# Antibody Fv variants against a plasmid stabilization system protein

Target, a plasmid stabilization system protein from Alphaproteobacteria: MTRPWRLTRQAEESLTEIALWTYETFGPAQAEAYEAELLDCCERIAAGEAVTQGCDVLVPGAEGLRFARAGGHHVVFVEREGAVVVVDVVHQRMDLARRVRELGH

Starting Fv, numbered sequentially along each chain: VH: QVQLVQSGAEVKKPGASVKVSCKASGYTFTKYTMHWVRQAPGQGLEWMGTIYSKDGEIKYNEKFKGKATMTSDTSASTAYMELSSLRSDDTAVYYCARSVGPASLVFPYWGQGTTVTVSS VL: DIVMTQSPSTLSASVGDRVTITCKASQSIDKELAWYQQKPGKAPKLLISDASILVSGVPSRFSGSGSGTEFTLTISSLQPDDFATYFCQQFYYDTATFGQGTKLEIK

Co-folded model of the target and the binder:
């Protein structure tokens, strides 16, 4: 059974920016396909079907934050009150530990 | 439309320095990374480093640490790369390039290139 | 460092030919490989990212495939505009490495 899930404002902004970058370089079809891939990862996380890792291996004290890989990005989320809350979508080359520290509060 | 316009060709003597500029237009400069790539005569491409326009953080290719210094001026939407202690094997075309996004190392946009010639 | 090795170094072909250029990585880079075209005196032009995704406006006669350590760029029917040097480039890690290039010449 798939748990409910939602995006924070930061995660929505990140997805919007990724879609714009993808559209600019690869056109609308690829932008739509990539956005669908990222959202499908969110659905798989909520269904318990995604491979995920704890962010606490990167940042001590980041208990509760987890991530899953989707395409060239990491979907960063927490599990709260029986739901999945996606807090950011971060390019896999970014300093994930730095971004996780900024989110862990 | 995205444009990257670089400063003109330079001829320098060994031991001098040179500063190449790359003026960006057609996008929000602080939302993307800028990269520098060199190409020696008749040779392939080498990525030199990345500057993150938003916060000024730099990732250098280790080969170019101490040789290259990358900076940016966000008010002028311009990236700079300075080469110090020039040697004849620094003779190359130097390109600035903009990535797809802030952490991407895929380059859809390139400047026209700046030829730096180092000769005695 | 991830070393990218292209083959062949030079390829002679005629208009209308199907050509294939190979790029090999010294370690797995998943699908994180780009292809560029460069003509003399010009900056490189991005053709393909993520092994197989064409940049908008690139002719459909260009295609890319591969994953892991071996990748190919294929031009299905060579046109006069396609005679150039082609570079692969890995972006798997936090650095970028280009192949040495393949010069595609008219036969």
């Amino acid at each position: 059974m798939t748990r409910p899930w939602r995006l924070t404002r930061q995660a929505e902004e990140s997805l919007t920016e990724i879609a714009l970058w993808t559209y600019e370089t690869f056109g609308p079809a690829q932008a739509e396909a990539y956005e669908a891939e990222l959202l499908d990862c969110c659905e798989r996380i909520a269904a318990g079907e995604a491979v995920t890792q704890g962010c606490d291996v990167l940042v001590p004290g980041a208990e509760g934050l987890r991530f899953a890989r989707a395409g060239g990005h990491h979907v960063v989320f927490v599990e709260r009150e029986g739901a999945v809350v996606v807090v950011d979508v971060v390019h896999q080359r970014m300093d994930l530990a730095r971004r996780v520290r900024e989110l862990g509060h | 439309q995205v444009q990257l316009v670089q400063s003109g060709a330079e001829v320098k003597k060994p031991g001098a320095s040179v500063k190449v500029s790359c003026k960006a237009s057609g996008y929000t400069f602080t939302k993307y990374t800028m990269h520098w790539v060199r190409q020696a005569p008749g040779q392939g491409l080498e990525w030199m480093g990345t500057i993150y326009s938003k916060d000024g953080e730099i990732k250098y290719n280790e080969k170019f640490k101490g040789k290259a210094t990358m900076t940016s001026d966000t008010s002028a939407s311009t990236a700079y790369m300075e080469l110090s202690s020039l040697r004849s094997d620094d003779t190359a075309v130097y390109y600035c390039a903009r990535s797809v996004g802030p952490a991407s190392l895929v380059f859809p946009y390139w400047g026209q290139g700046t030829t730096v010639t180092v000769s005695s | 460092d991830i070393v990218m090795t292209q083959s062949p170094s030079t390829l002679s072909a005629s208009v209308g030919d199907r050509v294939t250029i190979t790029c090999k990585a010294s370690q797995s880079i998943d699908k994180e490989l780009a292809w560029y075209q460069q003509k003399p005196g010009k900056a490189p032009k991005l053709l393909i990212s993520d092994a197989s995704i064409l940049v908008s406006g690139v002719p459909s006669r260009f295609s890319g495939s591969g994953s892991g350590t071996e990748f190919t760029l294929t031009i299905s029917s060579l046109q006069p505009d396609d005679f150039a040097t082609y570079f692969c480039q890995q972006f798997y890690y936090d650095t970028a490495t280009f192949g040495q290039g393949t010069k595609l010449e008219i036969k």

All structures and binding changes here are computed predictions, not laboratory measurements.

## VH Y109A + VL Y93S

The predicted call on VH Y109A + VL Y93S is enhanced binding, and this mutant becomes the incumbent. In CDR-H3, VH Tyr109 only grazes target Glu24, and alanine makes no steady contact. In CDR-L3, VL Ser93 keeps the tyrosine's backbone hydrogen bond to target Arg93. These contacts do not explain the gain, and neither mutation can be credited alone.

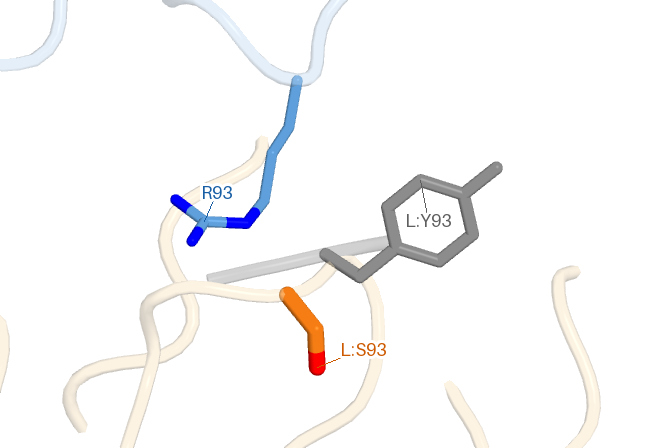
VL Y93S beside target Arg93, with the old side chain gray, the new one orange and the target blue. Dashes in these pictures mark polar contacts in a single prediction; the text follows the consensus of the predictions, so the two can differ.

## VH G101Y

With VH G101Y, the Fv's modelled hold on the target tightens, and the mutation is carried forward. The CDR-H3 glycine hardly reaches target Trp21. Tyrosine lies against target Trp21, Thr22, Tyr34, His73 and His91 and hydrogen-bonds to Thr22, probably filling a largely aromatic pocket. Neighboring VH Val100 moves from target Trp21 to Thr25 and Phe26.

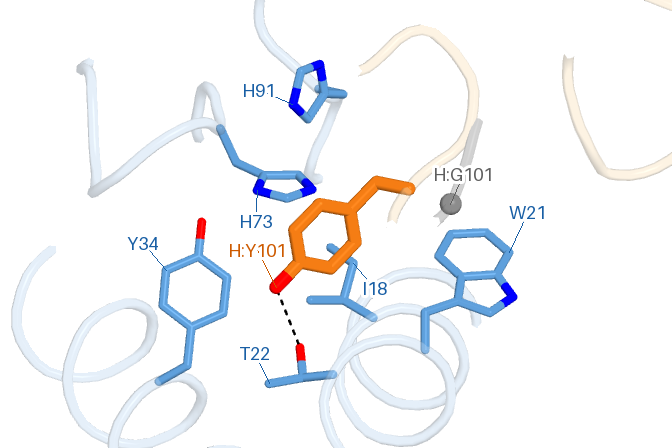
VH G101Y among target Ile18, Trp21, Thr22, Tyr34, His73 and His91.

## VH V100T + VH Y101T

VH V100T + VH Y101T greatly weakens predicted affinity. VH Thr100 rests on target Trp21 instead of Thr25 and Phe26, VH Thr101 merely brushes Trp21, and the pose shifts. Emptying the pocket is a likely cause, though the two effects cannot be separated.

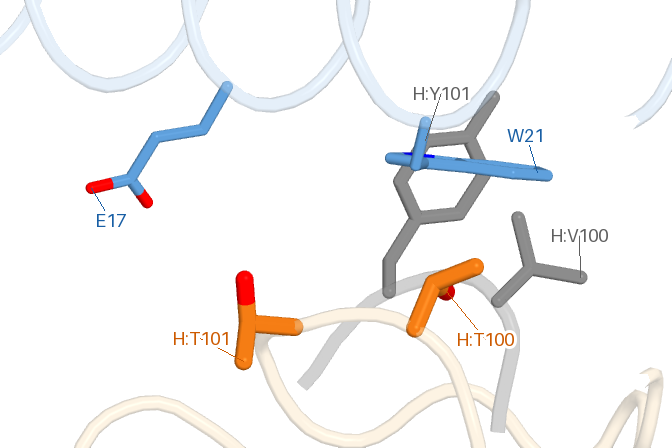
VH V100T + VH Y101T near target Glu17 and Trp21, with the old binder laid onto the new pose.

## VL Y92S

Expected affinity after VL Y92S is about level with the incumbent's, so tyrosine stays. Both residues hydrogen-bond to target Arg93 through the backbone, which suggests that this CDR-L3 ring adds little.

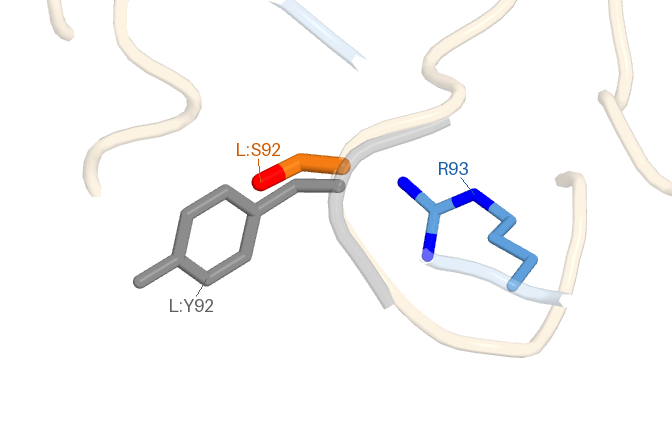
VL Y92S beside target Arg93.

## VH Y32F

For VH Y32F, the prediction is enhanced binding, and the mutant becomes the incumbent. The CDR-H1 ring stays against target Trp21 but gives up its hydrogen bond there, while VL Phe91 loses a backbone bond to target Arg93. A plain nonpolar ring may suit the tryptophan better, though the contacts show no clear source of the gain.

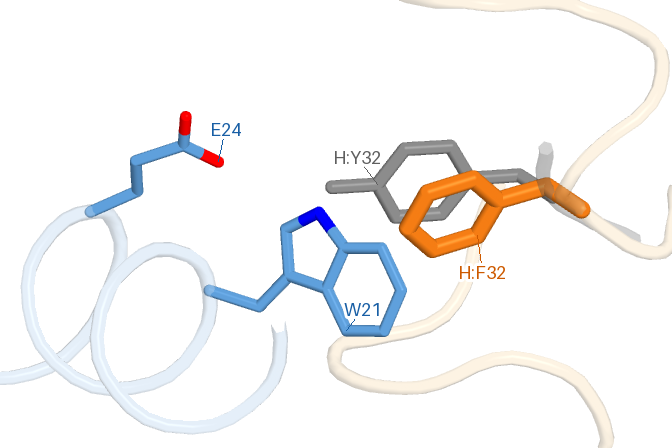
VH Y32F beside target Trp21 and Glu24.

## VH A103V + VL F91W

With VH A103V + VL F91W, the predicted hold loosens. VH Ala103 sits against target Arg93 and Met94, whereas valine meets Met94 and Asp95. VL Trp91 skims target His91 and Gln92 in place of Arg93. VH Tyr101 also loses target Ile18 and Tyr34, so added bulk at either site may disturb its seating.

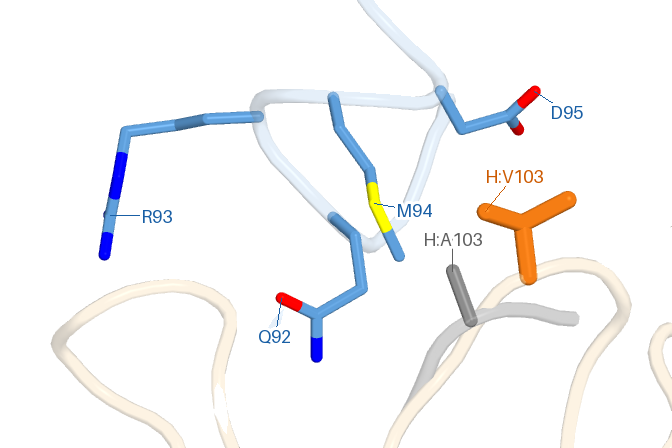
VH A103V beside target Gln92, Arg93, Met94 and Asp95.

## VH Y101K

VH Y101K sharply weakens computed affinity. Lysine forms a salt bridge with target Glu17 but surrenders the tyrosine's packing and its hydrogen bond to target Thr22. A charge pair appears to be a poor substitute for a ring that fills the pocket.

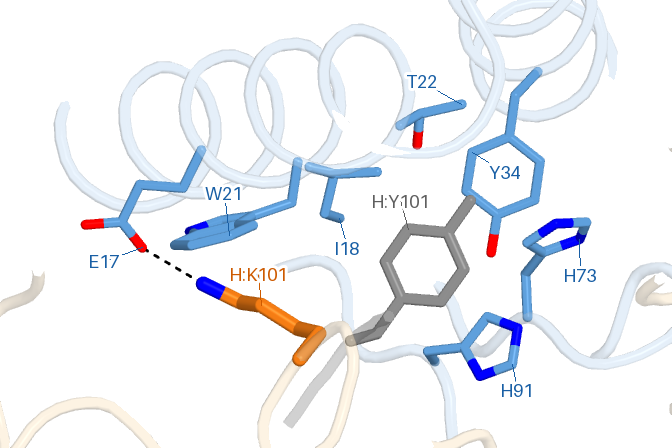
VH Y101K with target Glu17, Trp21, Thr22, Tyr34 and neighbors.

## VH V100Q + VL S93E

Against the incumbent, predicted affinity decreases after VH V100Q + VL S93E. VH Gln100 keeps valine's packing partners and adds hydrogen bonds to target Thr25 and the Trp21 backbone. VL Glu93 gains a backbone bond to target Gln92. However, VH Ala103 comes off target Arg93 and Met94, which may outweigh the new bonds; either mutation could be responsible.

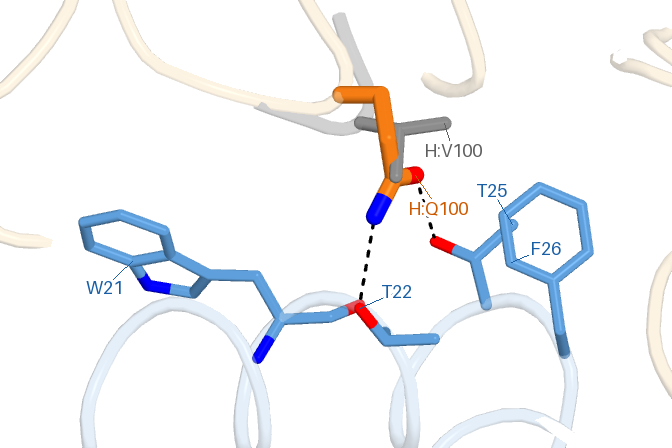
VH V100Q among target Trp21, Thr22, Thr25 and Phe26.

## VH P102I + VL S93K

The computed call on VH P102I + VL S93K is greatly reduced binding. VH Pro102 leans on target Trp21, while isoleucine turns to Met94, and VH Tyr101 loses target Tyr34. VL Lys93 makes a backbone bond to target Arg93. Losing proline's rigidity may unsettle CDR-H3, but a positive charge near that arginine could also contribute.

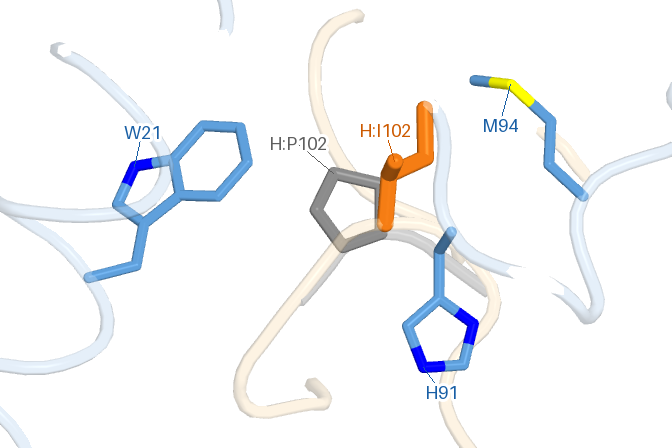
VH P102I with target Trp21, His91 and Met94.

## VL Y92N + VL S93T

With VL Y92N + VL S93T, the modelled hold is essentially unchanged, and neither is kept. VL Asn92 loses the backbone bond to target Arg93, and VL Thr93, like serine, only grazes that arginine. The bond seems dispensable in this combination.

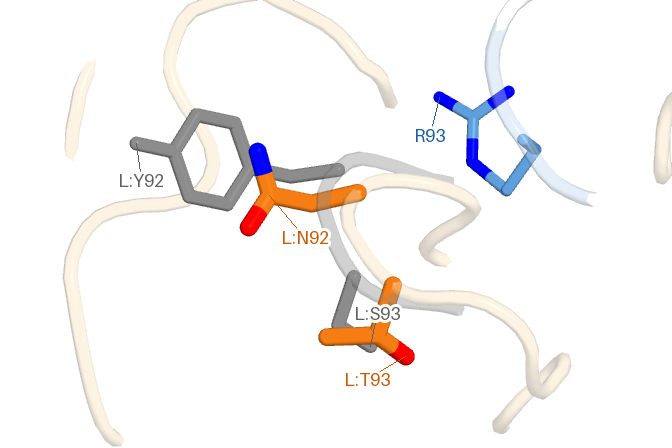
VL Y92N + VL S93T beside target Arg93.

## VL D94E

VL D94E leaves predicted affinity about as it is, and the incumbent stands. Both acids make only glancing contact with target Arg93, so the extra length yields no salt bridge. VL Glu32 loses its hydrogen bond to target Gln92 at no evident cost.

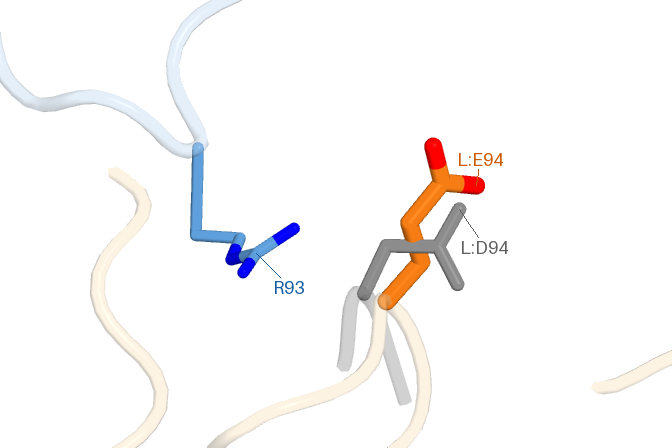
VL D94E beside target Arg93.

## VH V100F

Expected affinity falls far below the incumbent's after VH V100F. Valine covers target Thr25 and Phe26, whereas phenylalanine retains only Phe26. VH Tyr101 stops packing against target Thr22 and VH Ala103 leaves target Arg93, suggesting that the large ring displaces its own loop.

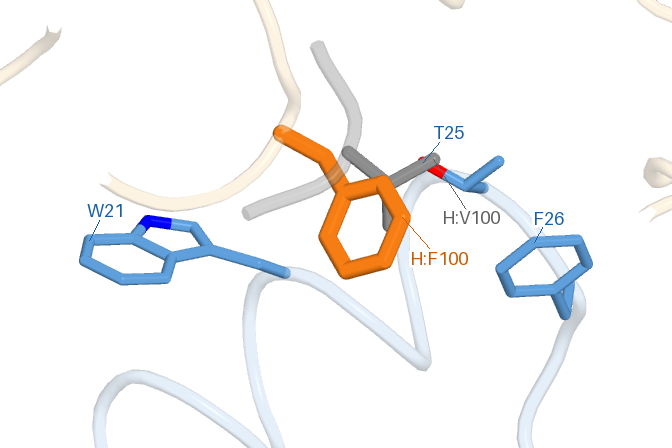
VH V100F among target Trp21, Thr25 and Phe26.

## VL Y92Q

VL Y92Q is predicted to do little to binding and is not kept. Glutamine preserves the backbone bond to target Arg93. As with serine and asparagine, side-chain identity seems to matter little here.

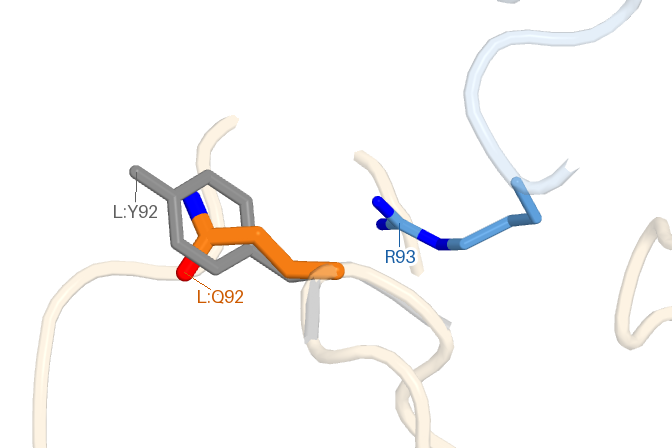
VL Y92Q beside target Arg93.

## VH P108L

With VH P108L, the computed hold loosens. Leucine presses on target Thr25, which proline scarcely reaches, but VH Tyr101 loses target Tyr34 and VH Ala103 trades target Arg93 for Asp95. This proline may matter mainly for shaping CDR-H3.

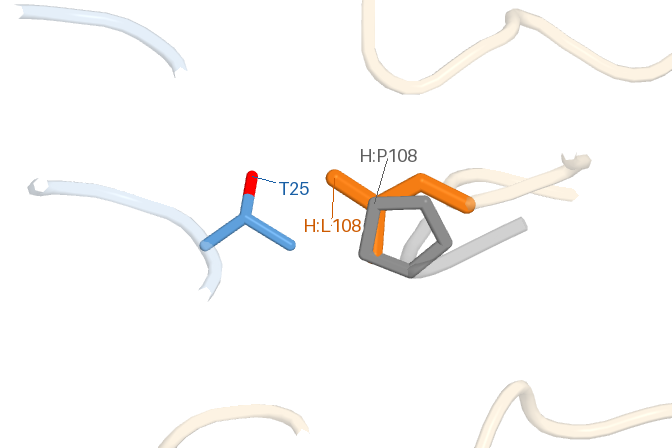
VH P108L beside target Thr25.

## VH Y101Q

VH Y101Q weakens predicted affinity by a wide margin. Glutamine still meets target Trp21 and His91 and hydrogen-bonds to His73, but loses Ile18, Thr22 and Tyr34. Like glycine, threonine and lysine, it probably lacks the broad surface needed to span the pocket.

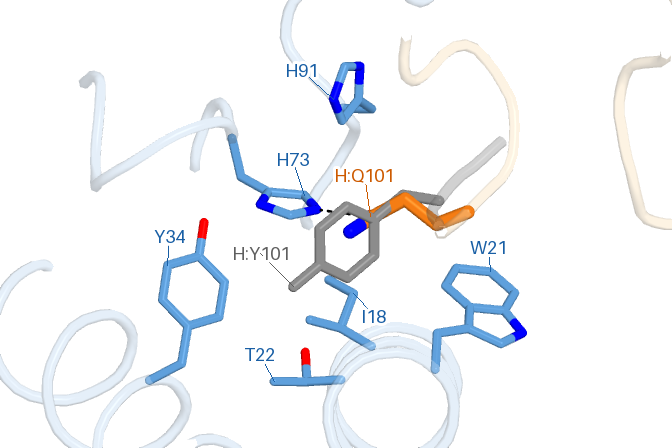
VH Y101Q among target Ile18, Trp21, Thr22, Tyr34, His73 and His91.

## VL S49K

Relative to the incumbent, modelled affinity drops steeply after VL S49K. This framework position touches target Phe26 with either residue, but VH Val100 now loses target Thr25 and VH Tyr101 loses target Tyr34. A long, charged side chain likely crowds this mostly nonpolar junction.

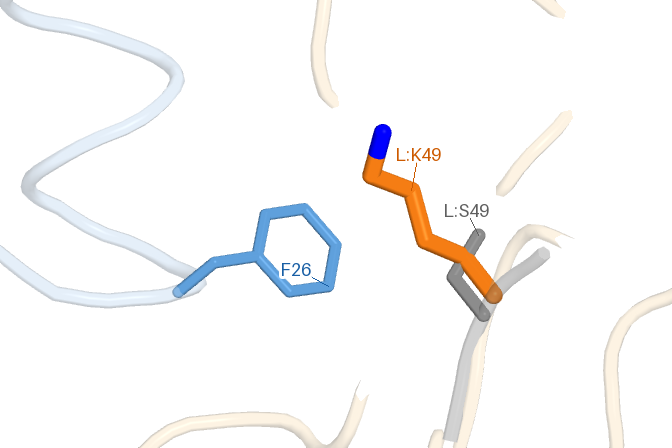
VL S49K beside target Phe26.

## VH Y52F

The predicted call on VH Y52F is no real change in binding, so tyrosine stays. In CDR-H2, tyrosine skims target Arg93, Met94 and Asp95, while phenylalanine settles against Met94, Asp95 and Arg98. VH Ala103 meanwhile loses target Arg93 and Met94, so gains and losses may cancel.

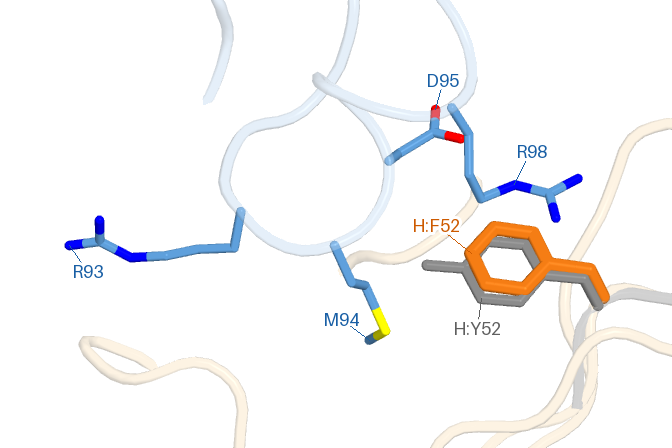
VH Y52F with target Arg93, Met94, Asp95 and Arg98.

## VH Y32F + VH G101Y + VH Y109A + VL Y93S

The best design in the series carries these four mutations. It is predicted to bind far better than the starting Fv, with a confidently modelled interface.

Its sequence: VH: QVQLVQSGAEVKKPGASVKVSCKASGYTFTKFTMHWVRQAPGQGLEWMGTIYSKDGEIKYNEKFKGKATMTSDTSASTAYMELSSLRSDDTAVYYCARSVYPASLVFPAWGQGTTVTVSS VL: DIVMTQSPSTLSASVGDRVTITCKASQSIDKELAWYQQKPGKAPKLLISDASILVSGVPSRFSGSGSGTEFTLTISSLQPDDFATYFCQQFYSDTATFGQGTKLEIK

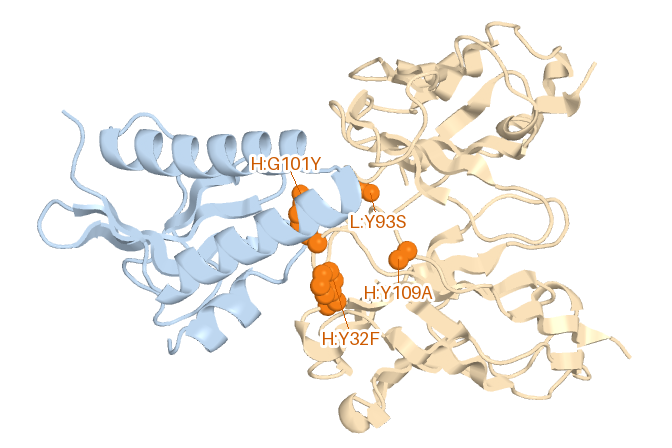
The whole complex, with the target pale blue, the Fv pale orange and the side chains that differ from the start as orange spheres.

## What the predictions favor

The predictions favor a binder built around the target helix bearing Trp21, Thr25 and Phe26. The clearest preference is for tyrosine at VH 101, spanning the pocket and hydrogen-bonding to target Thr22. Around it, they favor phenylalanine at VH 32 against target Trp21, compact valine at VH 100 and small serine at VL 49 beside target Phe26, and proline at VH 108. VH Pro102 and VH Ala103 also look worth keeping, though that evidence comes from paired mutations.

Other modelled contacts remain untested. VL Ile53, Val55 and Ser56 surround target Phe26. Salt bridges join VH Lys31 to target Glu17, VH Asp55 and Glu57 to target Arg98, and VL Glu32 to target Arg69. By contrast, VL 92, VL 94 and VH 52 tolerate the substitutions tried without benefiting from them.

The predictions argue against small or flexible residues at VH 101, a bulky ring at VH 100 and lysine at VL 49. A new hydrogen bond or salt bridge is not expected to pay when it costs CDR-H3 its packing.